# Mutating a nanobody against an HxlR family regulator

The target is the HxlR family DNA-binding transcriptional regulator from Anaerotignum lactatifermentans DSM 14214.

Target sequence: MNDMAYKKLPKCPVETTMLFLKNRDSIILLGYILLGVLEKCELIKMTAMSEKTYQKTLDTLLKNGLITCGRNVLPTELGKSFKPVILAMADWGEKYKTQQKN

Starting nanobody, numbered sequentially along the chain: QVQLVESGGGLVQAGDSLRVSCAGSGFDSRDYTLGWFRQAPGKEREFVASIRSSGIAKYADSVRGRFTISRDNAESMMYLQMNSLKPEDTAVYYCAAAPVFVGATDVPENYQYWGQGTQVTVSS

Folding the sequences together gives this model.
Amino acid sequence: MNDMAYKKLPKCPVETTMLFLKNRDSIILLGYILLGVLEKCELIKMTAMSEKTYQKTLDTLLKNGLITCGRNVLPTELGKSFKPVILAMADWGEKYKTQQKN
Amino acid sequence: QVQLVESGGGLVQAGDSLRVSCAGSGFDSRDYTLGWFRQAPGKEREFVASIRSSGIAKYADSVRGRFTISRDNAESMMYLQMNSLKPEDTAVYYCAAAPVFVGATDVPENYQYWGQGTQVTVSS
């Protein structure tokens, strides 16, 4: 799915979330923004993104209504509401990894 | 303003136990993976242990079976119980916090916040 093709969303809410989740860079960048890292240089450093990838990812977050880009990058209320999803994904993924080691 | 403060370091003899603590403030600790690193004089900072918000722990091979990491999310505390201490455990111990979604918990560069450290000295 590309930036502008998202205007017609799946009826199923889980499928809607999965379209966003396919973009790993978006999840990681949004995660750092939600934890208060708002400066471009720090975001690039923490995410290990190229400047090109960073800008594309930021544009994607903006187009999906998850951030605003005024004088500063800030999460929207919709963007903030994604934090519990990130936490749940991390917990589940770690639990799965622990079981695979056994 | 996020702050991490270690305490509980000191001088002990080989074979002794010691418990170091890390008090966090200015953040919801459930948003972070927490970790202990240590640095001996002239050496690189090395991973000791980490604990995810779910309680899943990871240990460096050199401390596995002797050290136990734990956390109290309600009190924003993290602990490292160090048993059977050896002189090679002598170091400054740092607590640190990384975003909950961090993949590698044993890489210092993935940690966003750091404490000032507490000295642990183990004499022969």
């Amino acid at each position: 799915m590309n930036d502008m093709a998202y205007k017609k969303l799946p009826k199923c809410p889980v499928e809607t979330t999965m379209l966003f989740l396919k973009n790993r860079d978006s999840i990681i960048l949004l995660g750092y923004i939600l934890l208060g890292v708002l400066e471009k240089c720090e975001l690039i450093k923490m995410t290990a993104m190229s400047e090109k990838t960073y800008q594309k990812t930021l544009d994607t977050l903006l187009k999906n209504g998850l951030i605003t880009c005024g004088r500063n990058v800030l999460p929207t209320e919709l963007g903030k509401s994604f934090k519990p999803v990130i936490l749940a994904m991390a917990d589940w993924g770690e639990k799965y990894k622990t079981q695979q080691k056994n | 303003q996020v702050q991490l403060v270690e305490s509980g370091g000191g001088l002990v003899q080989a074979g002794d136990s010691l418990r170091v603590s890390c008090a966090g403030s200015g953040f919801d600790s459930r948003d972070y993976t927490l970790g202990w690193f240590r640095q001996a004089p002239g050496k690189e900072r090395e991973f000791v242990a980490s604990i995810r918000s779910s309680g899943i722990a990871k240990y460096a091979d050199s401390v596995r079976g002797r050290f136990t990491i734990s956390r109290d999310n309600a009190e924003s505390m993290m602990y490292l119980q160090m048993n059977s201490l050896k002189p090679e455990d002598t170091a400054v111990y740092y607590c640190a916090a990384a975003p909950v979604f961090v993949g590698a918990t044993d890489v210092p560069e993935n940690y966003q916040y750091w404490g000032q450290g507490t000295q642990v000295t183990v004499s022969s």

All structures and binding outcomes here are computed predictions, not measurements.

1. What does p.Val100Phe, in the nanobody's CDR3 loop, do? The modelled interaction gets much stronger. Valine rests only against target Leu87, whereas phenylalanine also reaches Leu35, Lys83 and Ile86, suggesting that the ring fills a largely hydrophobic hollow. The nanobody shifts as well, and its Arg52 moves away from the like charge of target Lys97. This design becomes the parent sequence, on which the next mutation is made and judged.

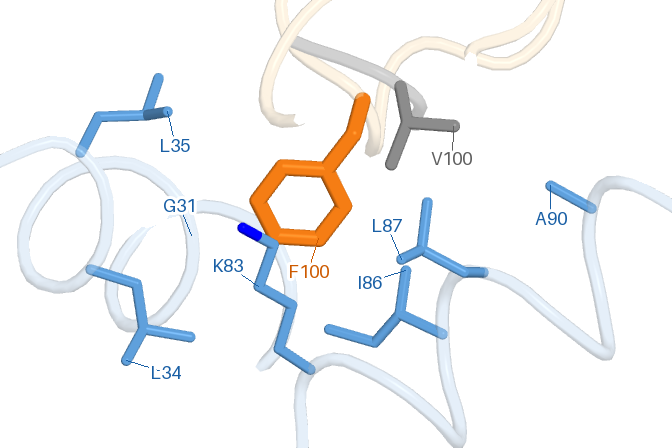
The p.Val100Phe site, with the old side chain gray, the new one orange, and target residues including Leu35, Lys83, Ile86 and Leu87 blue. Each close-up shows one of several predicted models, with close polar atoms joined by dashes; only those that persist from model to model count as bonds in the text.

2. How does p.Ser53Gly in CDR2 fare? Predicted binding is essentially unchanged, so the parent sequence stays. Serine only grazes target Leu87 and glycine makes no lasting contact, so there seems to be little to lose. Next door, nanobody Arg52 switches its salt bridge from target Glu94 to Asp91.

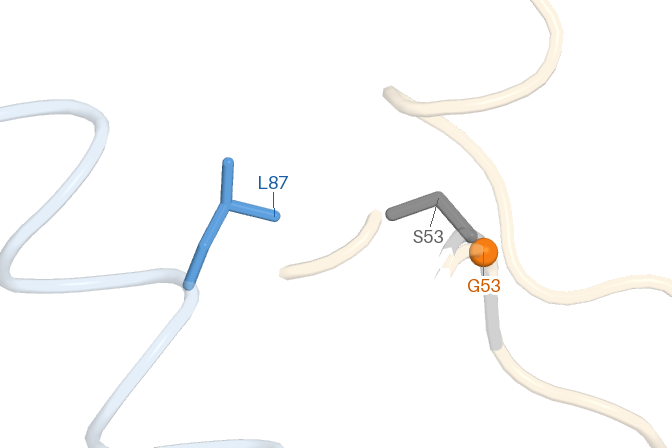
The mutation p.Ser53Gly beside target Leu87.

3. What follows from p.Arg52Ser, also in CDR2? It is predicted to weaken binding and is not kept. Arginine lies against target Ala90 and forms a salt bridge with Glu94, while serine just brushes Asp91. A long, positive side chain appears to suit this acidic stretch of helix.

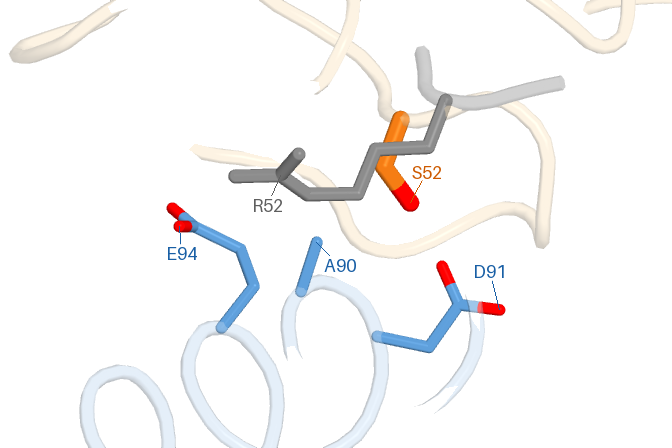
A view of p.Arg52Ser with target Ala90, Asp91 and Glu94.

4. What happens with p.Phe101Pro in CDR3? The modelled interaction gets weaker, and Phe101 stays. Its ring sits against target Ile28, Gly31, Tyr32 and Leu35. Proline keeps all of these but Ile28, and nanobody Tyr32 loses its packing against target Leu35. Shorter reach or a more constrained backbone could be responsible.

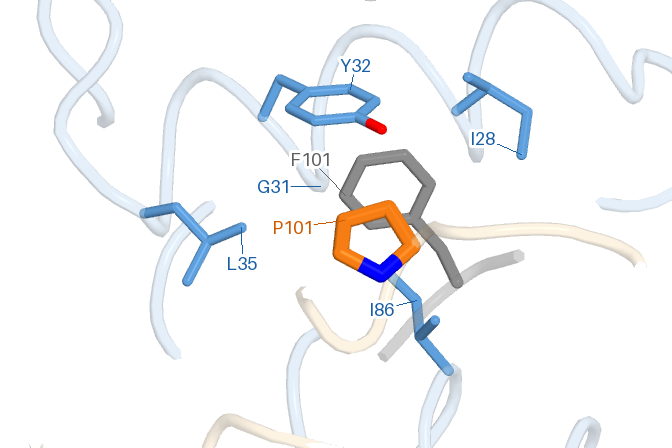
Target Ile28, Gly31, Tyr32 and Leu35 around p.Phe101Pro.

5. And p.Phe101Trp at the same position? This is predicted to weaken binding greatly and is discarded. The nanobody can no longer be placed reliably on the target, so there are no new contacts to interpret. The space that phenylalanine occupies over target Gly31 may be too tight for the larger ring system.

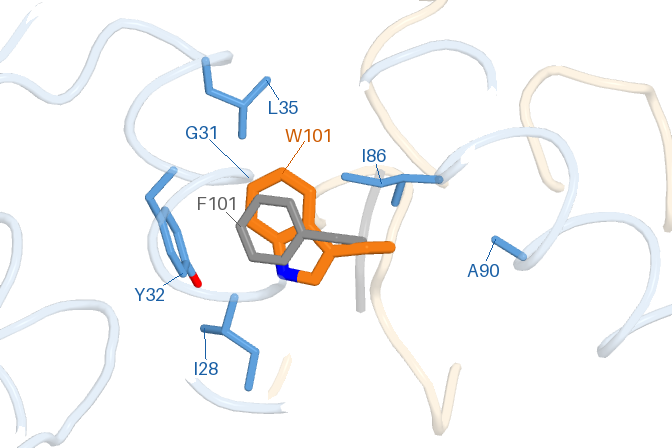
The p.Phe101Trp site with target Ile28, Gly31, Tyr32 and Leu35.

6. What is the effect of p.Ile56Glu in CDR2? Predicted binding weakens, leaving the parent sequence as it is. Isoleucine leans on target Asp91, Glu94 and Lys95, but glutamate keeps only Lys95. Its negative charge is probably unwelcome near the target's own carboxylates.

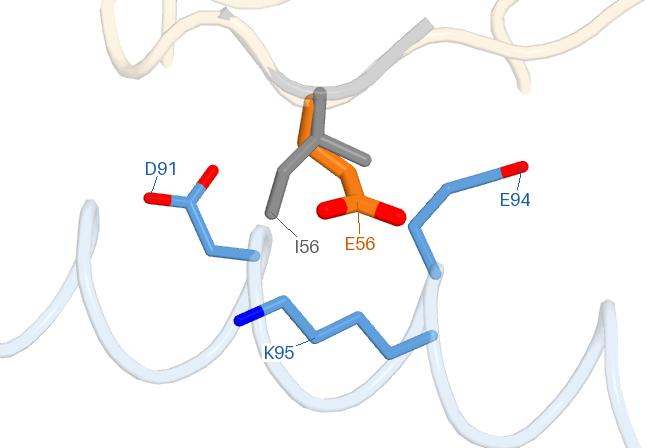
A close-up of p.Ile56Glu with target Asp91, Glu94 and Lys95.

7. How does the interface respond to p.Ser53Arg? The modelled interaction gets stronger, and Arg53 joins the parent sequence. Where serine hardly reaches target Leu87, arginine packs against it and forms a salt bridge with Asp91. A long aliphatic stem with a positive tip seems well matched to these neighbours. The pose also shifts, bringing nanobody Phe100 onto target Ala90 and breaking the hydrogen bond from nanobody Ser54 to target Asp91.

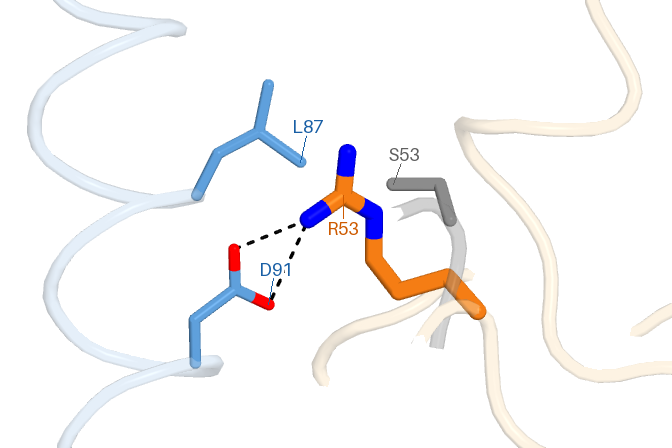
Target Leu87 and Asp91 beside p.Ser53Arg.

8. What does p.Phe100Leu change? It is predicted to weaken binding sharply, so Phe100 remains. The ring now spans target Leu35, Ile86, Leu87 and Ala90, whereas leucine holds only Leu87, as valine does in the starting design. Hydrophobicity alone is apparently not enough without the breadth of the ring.

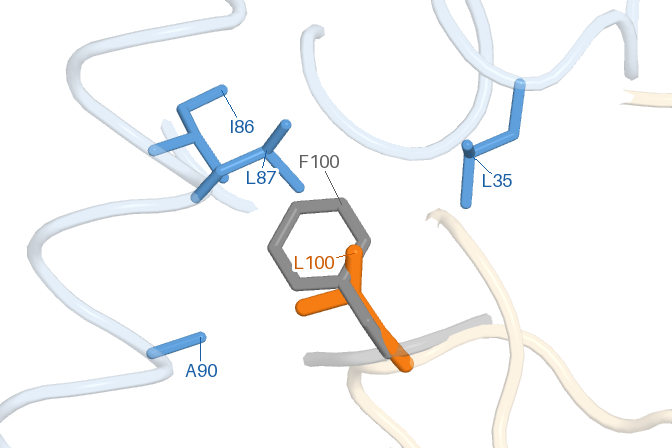
The mutation p.Phe100Leu among target Leu35, Ile86, Leu87 and Ala90.

9. Where does p.Phe101Glu lead? To a much weaker modelled interaction, and it is dropped. Phenylalanine covers target Ile28, Gly31 and Tyr32, but with glutamate no dependable binding arrangement emerges. The cost of burying a charge against this mostly nonpolar patch is a plausible cause.

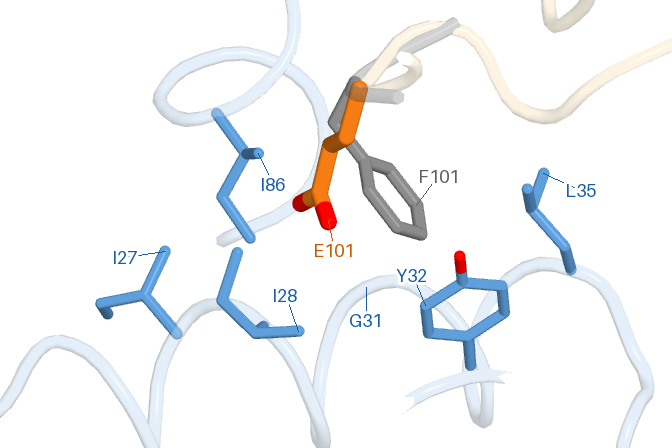
A view of p.Phe101Glu with target Ile28, Gly31, Tyr32 and Leu35.

10. What comes of p.Ile56Ser/p.Gln112Leu, in CDR2 and CDR3? The pair is predicted to strengthen binding, and both mutations enter the parent sequence. Ser56 hydrogen-bonds to target Glu94, where isoleucine only packs. Leu112 keeps glutamine's contact with target Val37 and adds Met46. Each side chain seems to match its surroundings, polar with polar and nonpolar with nonpolar, but this round cannot separate their contributions.

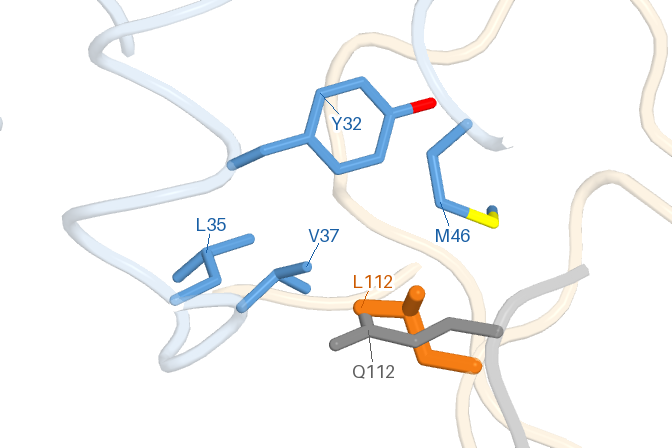
The p.Gln112Leu site with target Tyr32, Leu35, Val37 and Met46.

11. How does the CDR3 pair p.Pro99Tyr/p.Tyr113Phe compare? The modelled interaction gets far weaker, and neither is kept. Tyr99 retains proline's contacts with target Tyr32 and Leu35 and extends to Val37, which nanobody Leu112 loses. Position 113 gives up a faint touch on target Leu35. Tyr99 may displace Leu112, or the loop may need proline's rigidity, though the change at 113 could also matter.

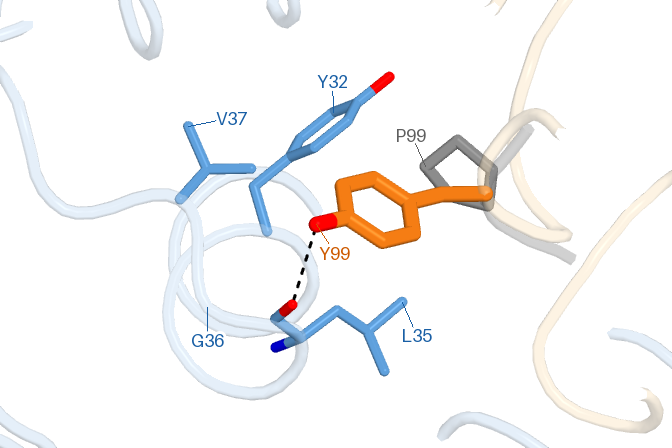
Target Tyr32, Leu35, Gly36 and Val37 around p.Pro99Tyr.

12. What about p.Leu112Phe? Binding is predicted to weaken, so leucine stays. The ring still meets target Met46 but trades Val37 for target Tyr32. Leucine's branched shape probably fits better between Val37 and Met46.

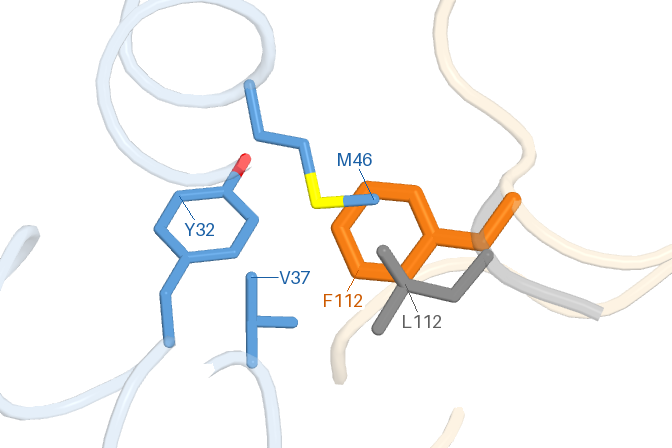
A close-up of p.Leu112Phe with target Tyr32, Val37 and Met46.

13. What does p.Asn110Phe do in CDR3? The modelled interaction stays about level, and the mutation is not adopted. Asparagine skims target Met46, and phenylalanine likewise only skims target Tyr32 and Met46, which suggests a position on the rim of the interface. Nanobody Ser56 loses its hydrogen bond to target Glu94 without an evident net cost.

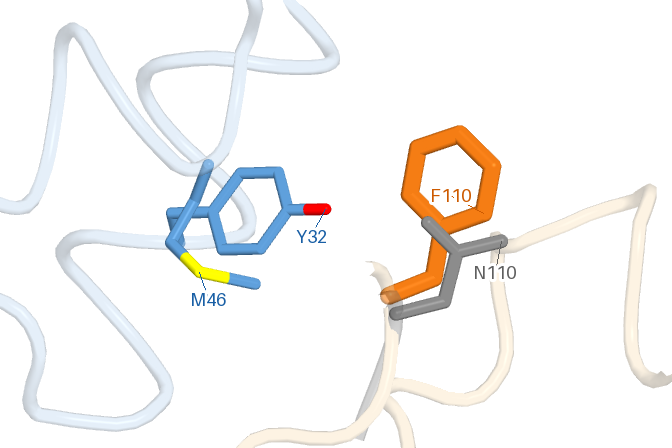
The mutation p.Asn110Phe near target Tyr32 and Met46.

14. What is the result of p.Tyr32Arg/p.Phe101Met, in CDR1 and CDR3? Predicted binding becomes much weaker, and the parent sequence stands. Nanobody Arg32 reproduces tyrosine's packing against target Leu35 and its hydrogen bond to that residue's backbone. Met101 keeps target Gly31 and Tyr32 but exchanges Ile28 for Leu35. Losing Ile28 echoes round 4, yet these modest contact changes do not establish which mutation causes so large a drop.

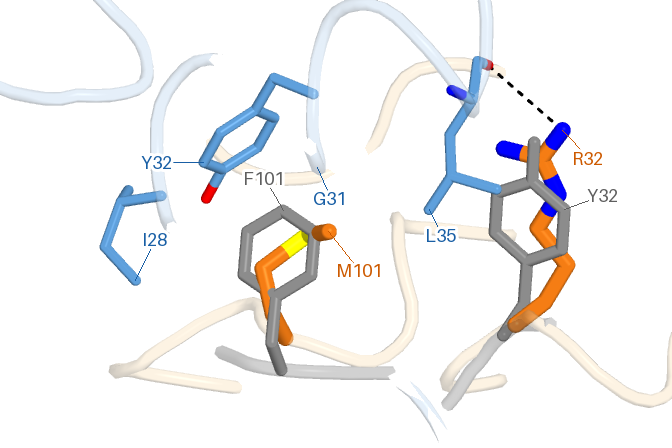
The pair p.Tyr32Arg/p.Phe101Met with target Ile28, Gly31, Tyr32 and Leu35.

15. How does p.Ser54Ala/p.Ser56Thr in CDR2 turn out? It makes no appreciable difference to predicted binding and is not carried forward. Position 54 loses a marginal contact with target Glu94, and Thr56 rests against Glu94 in place of serine's hydrogen bond. As in round 13, that bond looks dispensable.

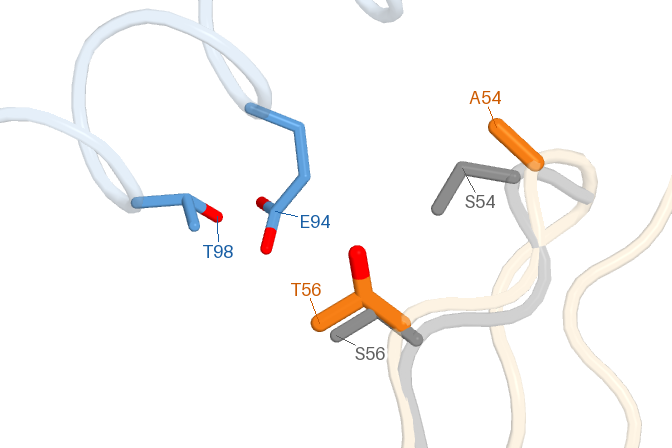
Target Glu94 and Thr98 beside p.Ser54Ala/p.Ser56Thr.

16. What happens with p.Arg53Ala? The modelled interaction gets much weaker, so Arg53 is retained. Alanine offers neither the packing against target Leu87 nor the salt bridge to Asp91. The nanobody also repositions: its Ser54 regains a hydrogen bond to target Asp91, but its Tyr32 and Ser56 lose theirs, and its Phe100 leaves target Ala90. Arg53 may therefore help set the whole pose.

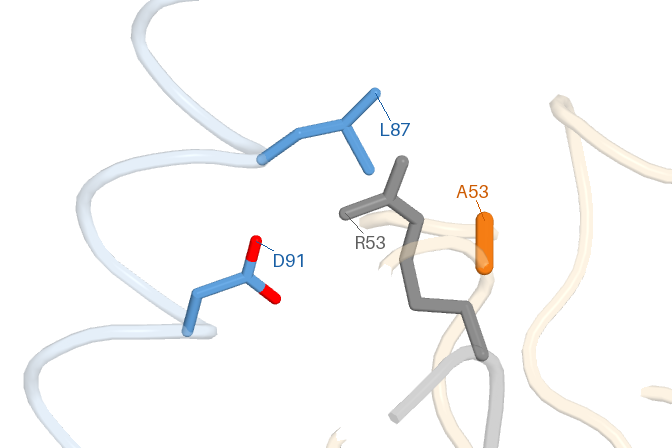
A view of p.Arg53Ala with target Leu87 and Asp91.

17. How does p.Phe100Glu fare? It is predicted to weaken binding severely and is set aside. Glutamate keeps target Leu87 but lets go of Leu35, Ile86 and Ala90, and its charge comes close to target Asp91. Lost hydrophobic packing and electrostatic repulsion probably compound each other.

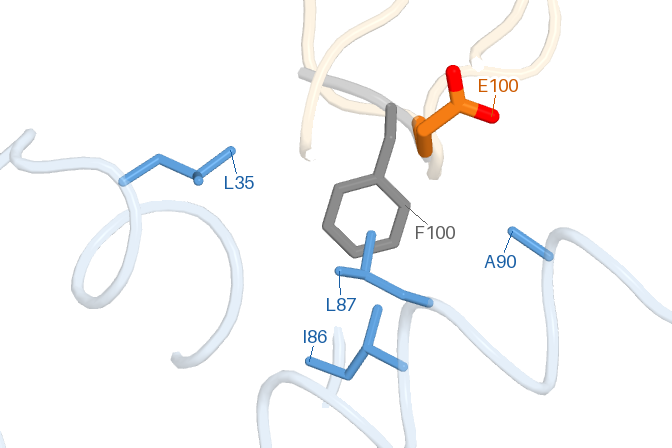
Target Leu35, Ile86, Leu87 and Ala90 around p.Phe100Glu.

18. What follows from p.Asp31Met/p.Pro99Ile, in CDR1 and CDR3? The modelled interaction weakens, and the parent sequence is unchanged. Met31 stays on target Leu35 and packs against Lys83 and Leu87, but lacks aspartate's salt bridge to Lys83. Ile99 adds target Gly31 to proline's contacts. Meanwhile, target Leu35 loses its backbone hydrogen bond with nanobody Tyr32 and its packing with nanobody Phe100. The added nonpolar contact apparently fails to repay these losses, though neither mutation can be blamed alone.

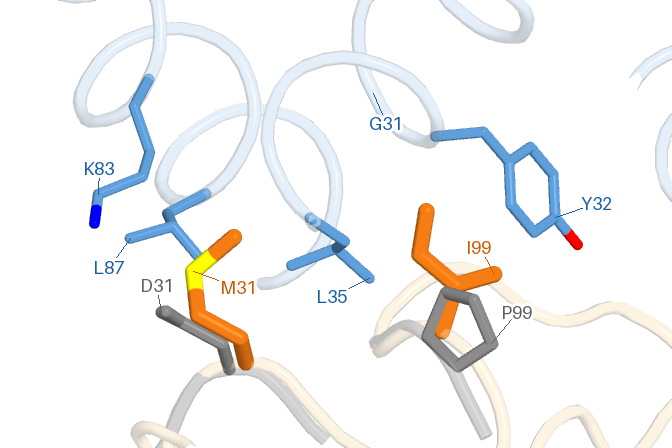
The pair p.Asp31Met/p.Pro99Ile with target Gly31, Tyr32, Leu35, Lys83 and Leu87.

19. What is the effect of p.Pro99Leu/p.Phe100Ile? Predicted binding is far weaker, and both are discarded. Leu99 meets target Tyr32 and Leu35 as proline does, while Ile100 keeps target Ile86 and Leu87 but loses Leu35 and Ala90. Round 8 makes the missing ring a likely cause, although replacing proline may contribute.

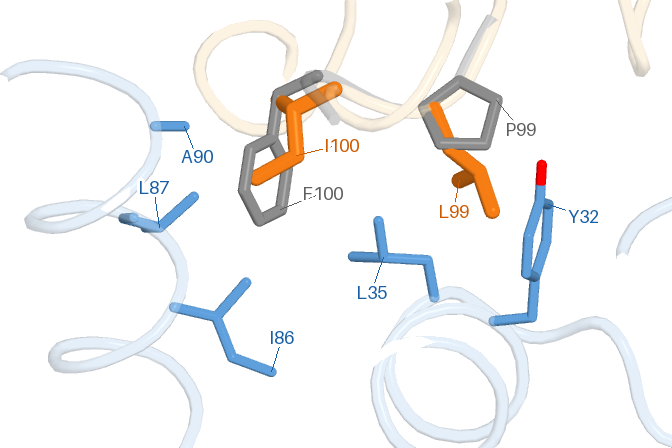
A close-up of p.Pro99Leu/p.Phe100Ile with target Tyr32, Leu35, Ile86, Leu87 and Ala90.

The best design is the parent sequence established in round 10. It carries p.Ser53Arg/p.Ile56Ser/p.Val100Phe/p.Gln112Leu, has a confidently modelled interface, and is predicted to bind much more strongly than the starting nanobody.

Final sequence: QVQLVESGGGLVQAGDSLRVSCAGSGFDSRDYTLGWFRQAPGKEREFVASIRRSGSAKYADSVRGRFTISRDNAESMMYLQMNSLKPEDTAVYYCAAAPFFVGATDVPENYLYWGQGTQVTVSS

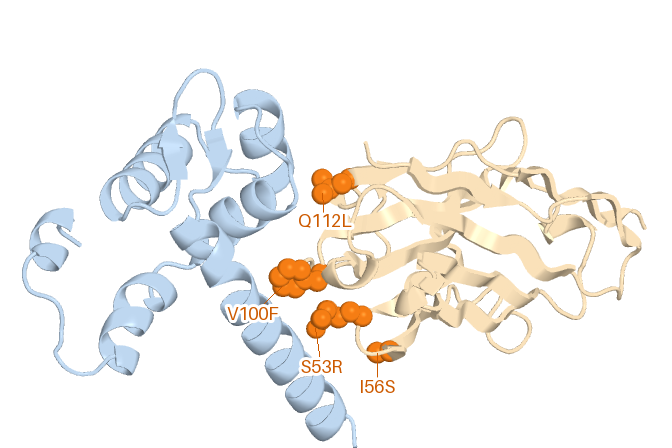
The whole final complex, with the target pale blue, the nanobody pale orange, and side chains that differ from the start as orange spheres.

Against this target, the predictions favor neighbouring phenylalanines in CDR3. Nanobody Phe100 covers target Leu35, Ile86, Leu87 and Ala90, while nanobody Phe101 lies over target Ile28, Gly31 and Tyr32. In CDR2 they favor long, positive side chains facing the acidic helix, with Arg52 paired to target Glu94 and Arg53 to target Asp91.

Around this core, the favored design has Leu112 against target Val37 and Met46, and a small polar residue at position 56 beside target Glu94. It also keeps nanobody Asp31, Tyr32 and Pro99 around target Leu35, although these are only ever changed alongside another mutation, so their individual importance is uncertain. Nanobody positions 54 and 110 appear tolerant of the changes tried.

The predictions disfavor glutamate at nanobody positions 56, 100 and 101, short replacements for either arginine, and aliphatic side chains in place of either phenylalanine. They also argue against adding bulk for its own sake: tryptophan at 101 and phenylalanine at 112 both weaken the modelled interaction, so each hydrophobic patch seems to need a side chain of matching size and shape.